# Nanobody design against an ArsR family regulator

The target is an ArsR family transcriptional regulator, or possibly one domain of it.

Target sequence: MEKEVKVLKALAHPIRLKIIKKLSHGELCVCKLSEDVEFTQSNLSQHLRILKDAEILKARKEGMWTYYSITNNKILDIISMIENLK

Starting nanobody: EVQLLESGGGLVQPGGSLRLSCAASGRTSGIVFMAWFRQAPGKERELVSEINRKGSTNYADSVKGRFTISRDNSKNTLYLQMNSLKPEDTAVYYCNALQFGPDDDISYWGQGTLVTVSS

Modelled complex:
């Protein structure tokens, strides 16, 4: 149950849901993720760490850039089911 | 691998102005945010202002309308224009840059530049 709770807690934030949706079409570099005006230095870093710690996102480095992607696309199915609740 | 060097601090009277500069060198293309922080004697370091790659800015409430952060991409230099200075603005000002990594994010800090606002 600790893993499932960790995932649910990680999903329970509008900014983190926005990050996941931005990544729904594939991997993005942090440079593109950071372009949204709602993100500050500390909140973007904190939210990405929460999502990585819950294993919802993974990160890799290529050259000077860090890229983020969704670890398992079933997380998108979970979010979609939540959105469809009456 | 990123080096930050601040300059422009000094002694100024209340109501005066200063412009701080931060020259960035090294592998700067991976930097997403740059910021100014300050630390007054006996206080915790606090965010003053930050700017992202697109030029979007944020300011601490205590400096809004008085301070302006900007960057010059051709010179890899971050600026802080400080107007209407108050004694409460007295602090060491630090340049900061954040690089996101696959395991950990890396913050780079300059050595700081002292700003003293006193009659």
């Amino acid at each position: 149950m600790e893993k499932e709770v960790k995932v649910l807690k990680a999903l329970a934030h509008p900014i983190r849901l926005k990050i996941i949706k931005k990544l729904s079409h594939g991997e993005l570099c942090v440079c593109k993720l950071s372009e949204d005006v709602e993100f500050t230095q500390s909140n973007l870093s904190q939210h990405l760490r929460i999502l990585k710690d819950a294993e919802i996102l993974k990160a890799r480095k290529e050259g000077m850039w860090t890229y983020y992607s969704i670890t398992n696309n079933k997380i998108l199915d979970i979010i979609s089911m939540i959105e469809n609740l009456k | 691998e990123v080096q930050l060097l601040e300059s422009g601090g000094g002694l100024v009277q209340p109501g005066g102005s200063l412009r701080l500069s931060c020259a960035a060198s090294g592998r700067t293309s991976g930097i997403v945010f740059m910021a100014w922080f300050r630390q007054a004697p006996g206080k915790e370091r606090e965010l003053v202002s930050e700017i992202n790659r697109k030029g979007s800015t944020n300011y601490a409430d205590s400096v809004k309308g008085r301070f302006t952060i900007s960057r010059d991409n051709s010179k890899n230099t971050l600026y802080l224009q400080m107007n209407s200075l108050k004694p409460e603005d007295t602090a060491v000002y630090y340049c900061n840059a954040l690089q996101f990594g696959p395991d950990d994010d890396i913050s780079y800090w300059g050595q700081g530049t002292l700003v003293t606002v006193s009659s």

The site spans helical target residues such as V30, C31, S34, Q41, S45 and K52, strand residues A59 to K61, W65 and T66, and loop residues T40 and M64. Both chains are numbered sequentially, with no antibody numbering scheme. Every structure and binding outcome here is a computed prediction, and nothing has been measured. Mutations always refer to the nanobody.

## The three CDR loops

Trial 1 makes R53→W in CDR2, with G101→E and S107→D in CDR3. The starting design has no reliable pose from which to read contacts. The variant outperforms it in silico and becomes the running best. W53 rests against target C31 and W65, E101 forms a salt bridge with target K61, and D107 grazes target Q41. Aromatic packing and charge pairing may both help.

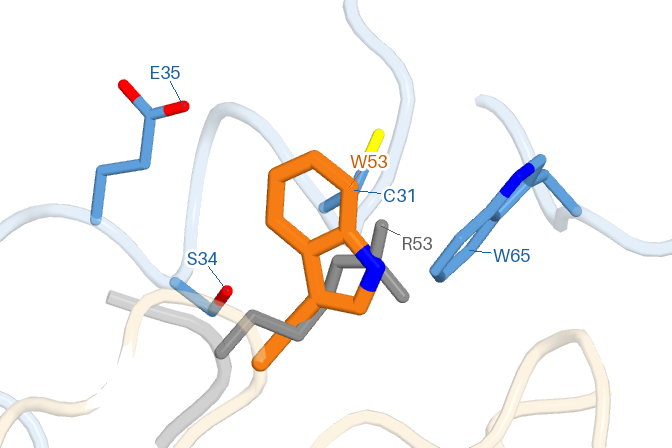
R53→W near target C31, S34, E35 and W65, with the old side chain gray, the new one orange and target residues blue. Throughout, dashed lines are the polar contacts of just the one model drawn; the text counts only contacts that most of the models share.

Trial 2 combines G30→S and V32→I in CDR1 with E50→G in CDR2. G30 skims target M64 and W65, V32 lies against target V30 and W65, and E50 meets target T40 while hydrogen bonding to the Q41 backbone. In silico the variant greatly underperforms the running best. No dependable pose emerges, perhaps because glycine forfeits that bond or isoleucine crowds W65.

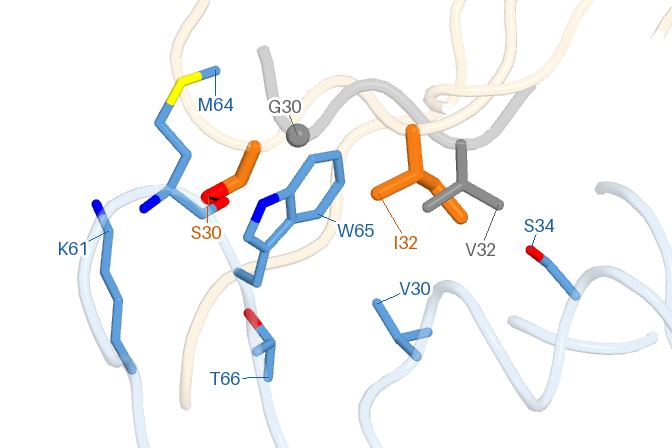
V32→I and G30→S beside target V30, M64 and W65.

Trial 3 pairs E50→D with F100→N. E50 bonds to the target Q41 backbone, while F100 in CDR3 sits against target V30, L44, S45 and L48 and makes a backbone hydrogen bond to T66. The pair underperforms badly in silico, with no credible placement. Aspartate may be too short to reach, and asparagine is small and polar for a largely hydrophobic patch.

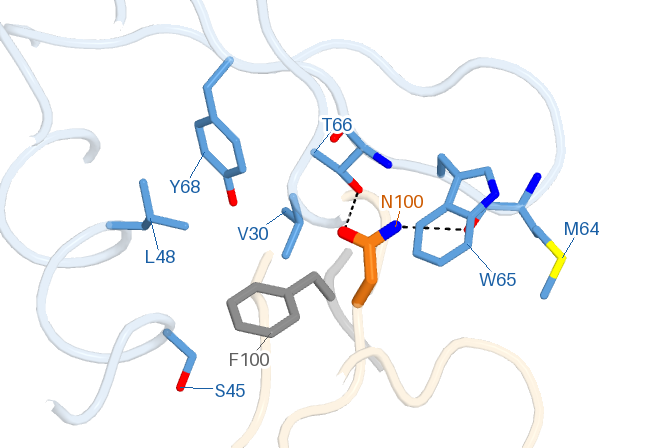
F100→N among target V30, S45, L48 and T66.

Trial 4 tries I31→L and E50→Y, replacing a light touch on target W65 and the glutamate at target T40 and Q41. This variant underperforms by a wide margin in silico. Its pose is uncertain, and a bulky phenol probably cannot stand in for the carboxylate, though leucine may share the blame.

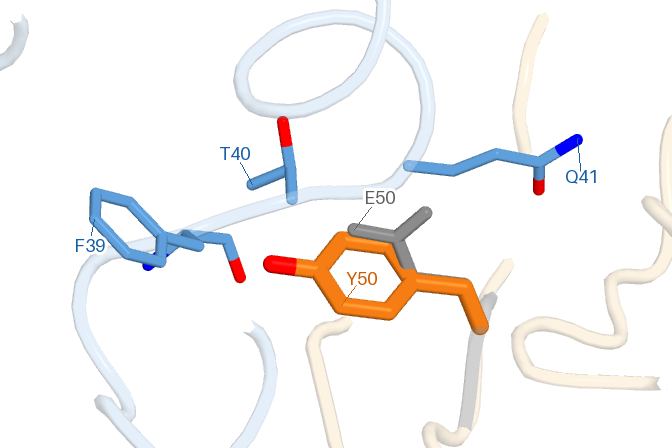
E50→Y, laid onto the earlier design's pose, near target F39, T40 and Q41.

## CDR3 at the target strands, and neighboring loops

Trial 5 brings G30→A, L98→Q and P102→L. G30 brushes target M64 and W65, and L98 leans on target Q41. P102 nestles against target A59, R60, K61 and T66, its backbone hydrogen bonded to K52. The result is severe underperformance in silico. With no settled pose, one possible explanation is that CDR3 needs proline's ring to hold its shape.

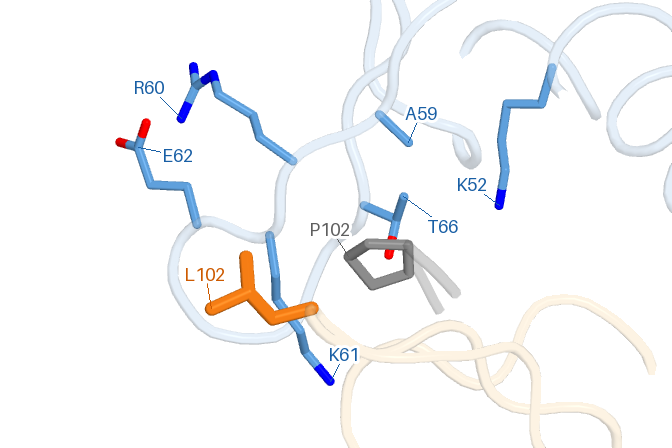
P102→L, overlaid on the earlier design's pose, by target K52, A59, K61 and T66.

Trial 6 makes S29→I, F33→Q and P102→T. S29 contacts target M64, F33 in CDR1 covers target S34, T40, Q41 and L44, and P102 lies on the target strands. Together they underperform heavily in silico, and the binder cannot be placed reliably. Losing both a broad aromatic surface and a backbone constraint could account for it.

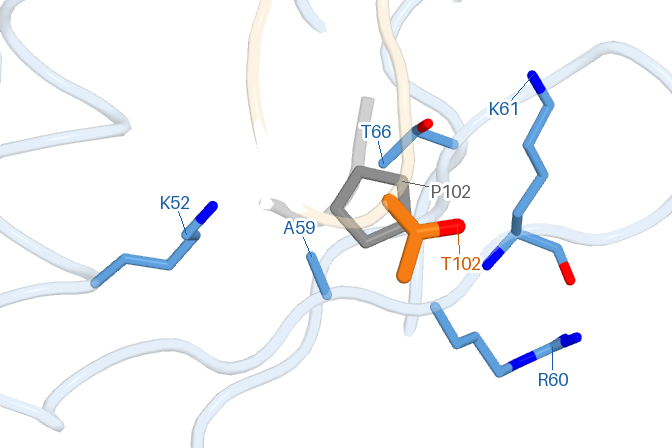
P102→T, superposed on the earlier design's pose, near target K52, A59, R60 and K61.

## CDR2 and the surrounding contacts

Trial 7 makes W53→R and N58→H. The tryptophan rests on target C31 and W65, and the asparagine just reaches target T40. This pair outperforms the running best in silico and is carried forward. R53 keeps the W65 contact but gives up C31, while H58 settles against T40. Arginine can also lie along an aromatic ring, and histidine offers more surface than asparagine, but their contributions cannot be separated.

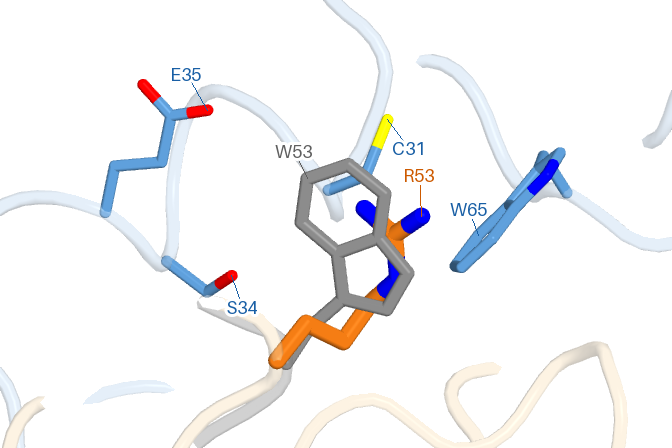
W53→R beside target C31, S34, E35 and W65.

Trial 8 changes CDR1 with S29→G, V32→L and F33→Y. S29 grazes target M64 and W65, V32 meets target V30 and W65, and F33 spans target S34, T40, Q41 and L44. In silico the design underperforms sharply. No trustworthy pose remains, possibly because the extra methylene and hydroxyl overfill a snug space.

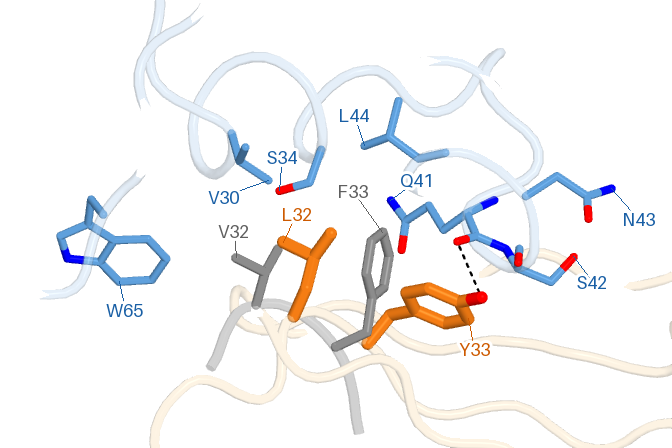
F33→Y and V32→L near target V30, S34, Q41 and W65.

Trial 9 introduces S29→W, E50→T and L98→N. S29 lightly touches target M64 and W65, E50 contacts target T40 and bonds to the Q41 backbone, and L98 also meets Q41. The variant underperforms drastically in silico and lacks a convincing pose. Shortening both side chains around Q41 may leave it poorly held.

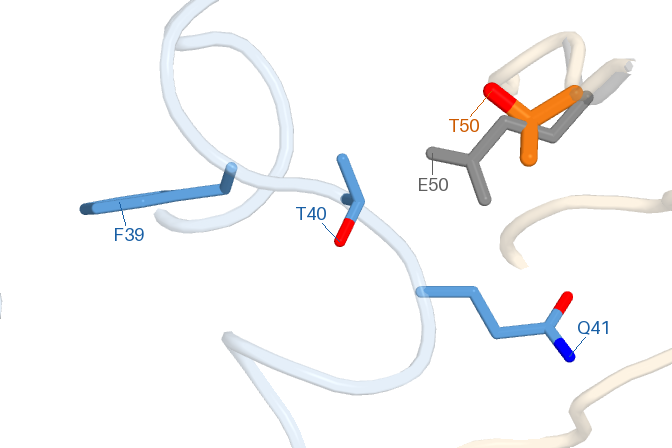
E50→T, laid onto the earlier design's pose, by target F39, T40 and Q41.

## CDR3 along target L48, K52 and K61

Trial 10 combines A35→G, F100→H and P102→K. A35 skims target Q41, F100 occupies the patch around target L44 and L48, and P102 sits by target R60 and K61. A large underperformance follows in silico, with the placement unresolved. Histidine is more polar than phenylalanine, and lysine would bring positive charge to an already basic surface.

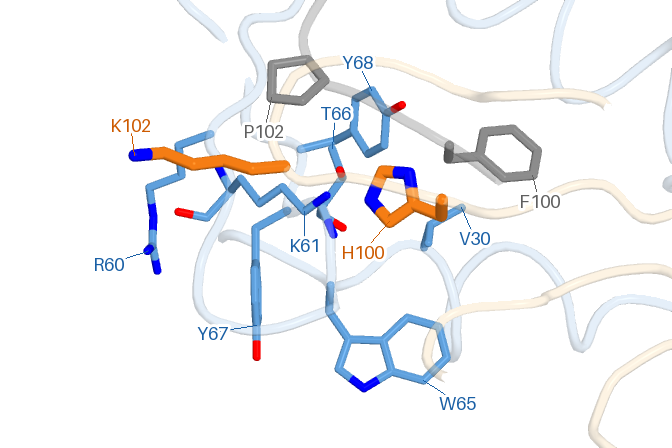
F100→H and P102→K, overlaid on the earlier design's pose, near target V30, R60, K61 and T66.

Trial 11 pairs N52→S with D103→R. Binder N52 hydrogen bonds to the target S34 backbone, and the backbone of D103 bonds to target K52. In silico this pair greatly underperforms, yielding no reliable pose. Reversing the charge near target K52 and K61 is a plausible cause, although serine may also weaken the CDR2 contact.

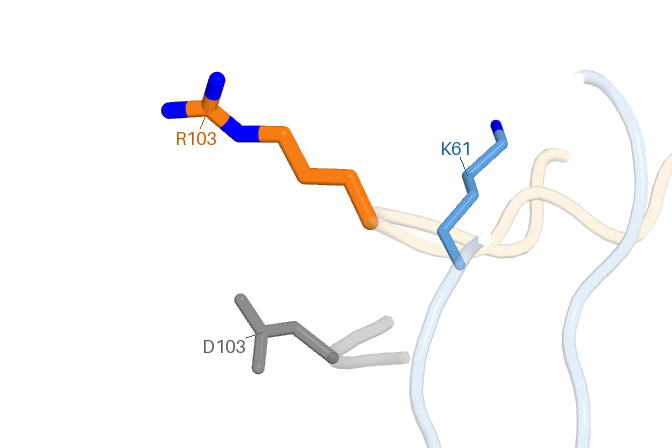
D103→R, superposed on the earlier design's pose, near target K61.

Trial 12 makes G30→P, S56→R and E101→G. G30 brushes target M64 and W65, S56 grazes target V37, and E101 has a salt bridge to target K61 and a backbone bond to K52. The variant underperforms in silico. P30 gains packing on target M64, but R56 only skims target E35 and V37. G101 loses both of the glutamate's bonds, and P102 slips off target T66, so a looser CDR3 likely explains the decline.

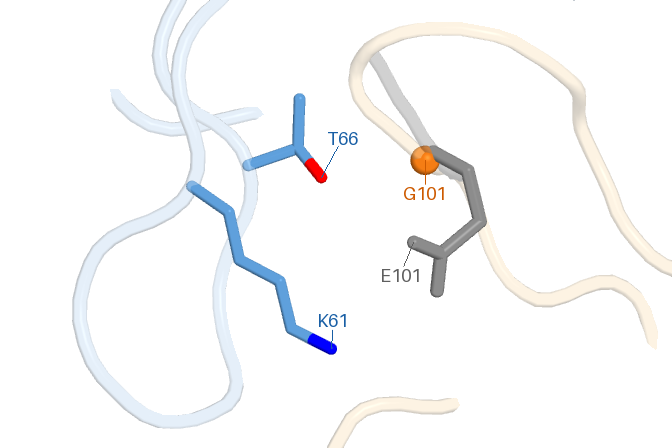
E101→G beside target K61 and T66.

## CDR1 around target W65, with CDR2 and CDR3

Trial 13 applies G30→V, V32→A and R53→W. G30 lightly touches target M64 and W65, V32 contacts target V30 and W65, and R53 lies on W65. In silico the combination far outperforms the running best and replaces it. Binder V30 makes no lasting contact, A32 stays on target W65, and W53 regains target C31 alongside W65. F33 trades target T40 and L44 for V30 and W65, framework L47 picks up target T40, and binder N52 loses its bond to target S34. The smaller alanine may make room for F33, though none of the mutations is isolated.

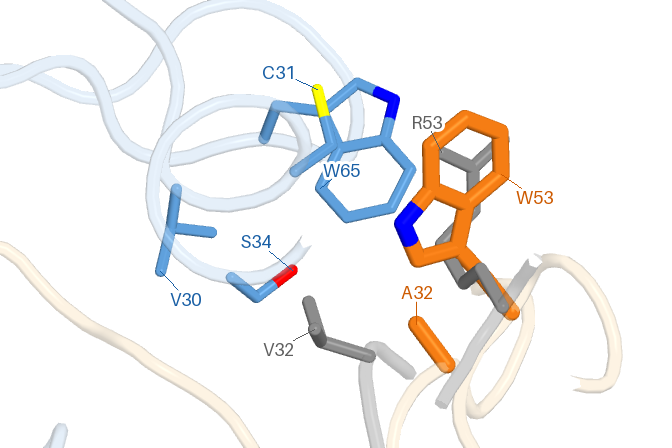
V32→A and R53→W around target V30, C31, S34 and W65.

Trial 14 makes V30→D, A32→E and L98→T. Binder V30 has no steady partner, A32 touches target W65, and L98 rests on target Q41. The design underperforms steeply in silico. Its pose is unreliable, perhaps because carboxylates are costly to bury near W65 and threonine covers less of Q41.

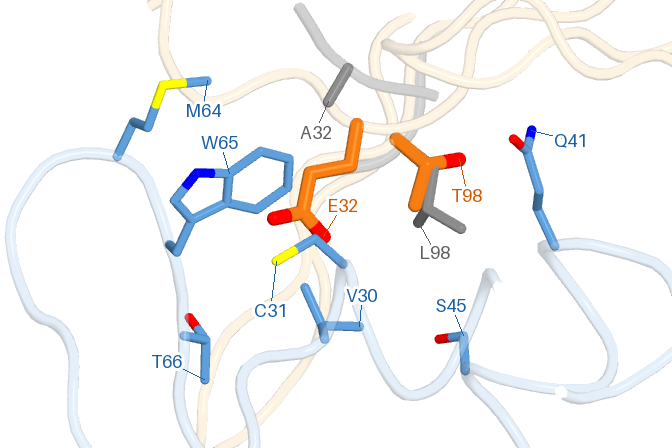
A32→E and L98→T, laid onto the earlier design's pose, near target V30, Q41 and W65.

Trial 15 tries S29→H, F100→L and P102→I. S29 grazes target M64, F100 lies against target V30, L44, S45 and L48, and P102 meets the target strands. These mutations underperform by a long way in silico, leaving no firm placement. Both CDR3 replacements are nonpolar, which suggests that ring shape matters as well as hydrophobicity.

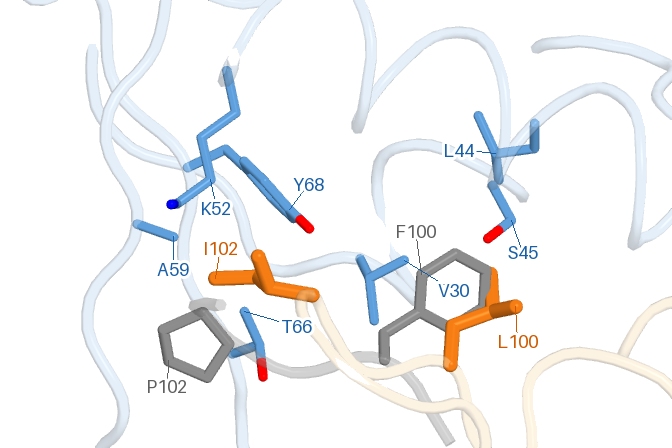
F100→L and P102→I among target V30, L44, K52, A59 and T66.

Trial 16 combines F33→L, N52→L and D105→S. F33 contacts target V30, S34, Q41 and W65, N52 brushes target Q41, and D105 hydrogen bonds to target S45. In silico the variant underperforms severely, without a dependable pose. Leucine may cover less than the phenyl ring, and serine may miss the S45 bond.

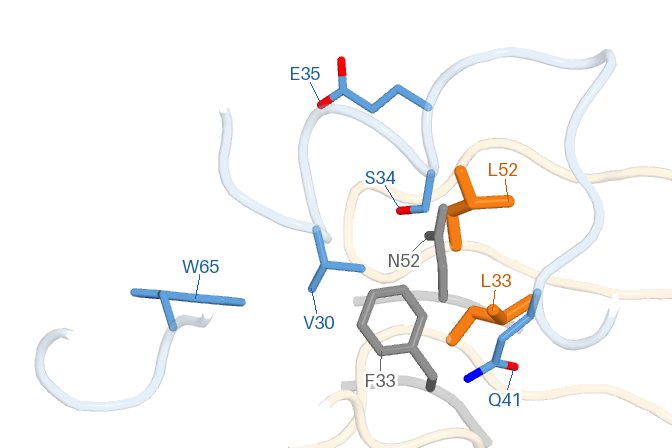
F33→L and N52→L near target V30, S34, Q41 and W65.

Trial 17 makes F33→T, M34→Y and P102→D. F33 sits between target V30, S34, Q41 and W65, M34 skims target Q41, and P102 lies against target A59 to K61 and T66. The outcome is heavy underperformance in silico, with no credible pose. Even an acid beside basic target residues apparently cannot offset losing both rings.

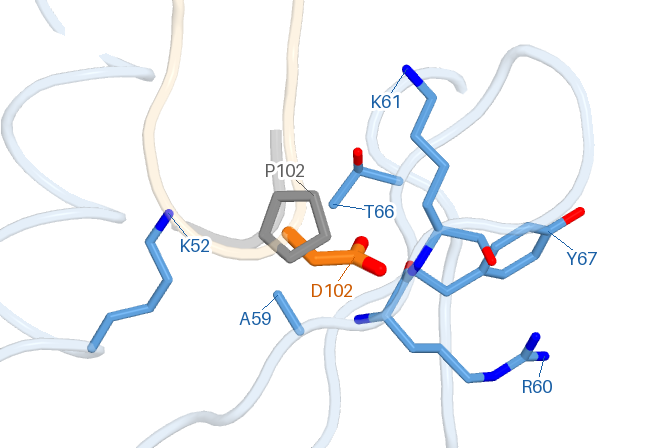
P102→D, overlaid on the earlier design's pose, near target K52, R60, K61 and T66.

## The whole interface

The overall best comes from trial 13 and carries G30→V, V32→A, R53→W, N58→H, G101→E and S107→D. It far outperforms the start in silico, though its predicted interface is only moderately confident.

Final nanobody: EVQLLESGGGLVQPGGSLRLSCAASGRTSVIAFMAWFRQAPGKERELVSEINWKGSTHYADSVKGRFTISRDNSKNTLYLQMNSLKPEDTAVYYCNALQFEPDDDIDYWGQGTLVTVSS

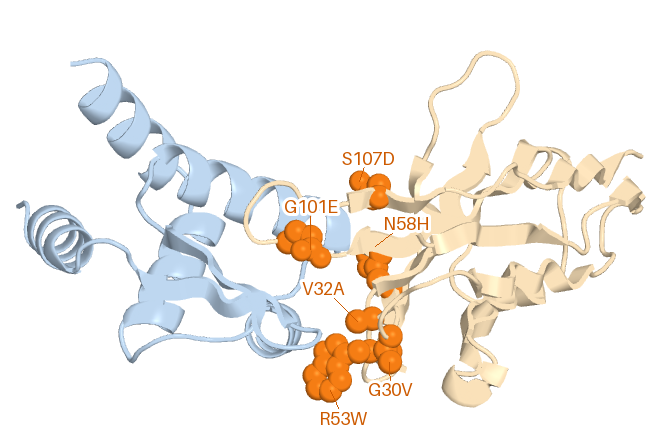
The final complex, with the target pale blue, the nanobody pale orange and side chains that differ from the start as orange spheres.

The predictions favor a small binder A32 with aromatic F33 and W53 around target W65, although arginine at 53 is also tolerated. Target T40 and Q41 suit a long, acidic E50 flanked by nonpolar L47 and L98, and target E35 pairs with binder K54. In CDR3, the favored arrangement puts F100 on target V30, L44 and L48, E101 against target K61, and rigid P102 on the strands. The backbone from 101 to 103 bonds to target K52, and D105 bonds to target S45.

Because mutations always come in groups, each preference is an inference. The predictions argue against replacing binder F33, E50, L98, F100 or P102, even conservatively, against bulk or charge at 32, and against removing CDR3 acids or adding positive charge near target K52 and K61.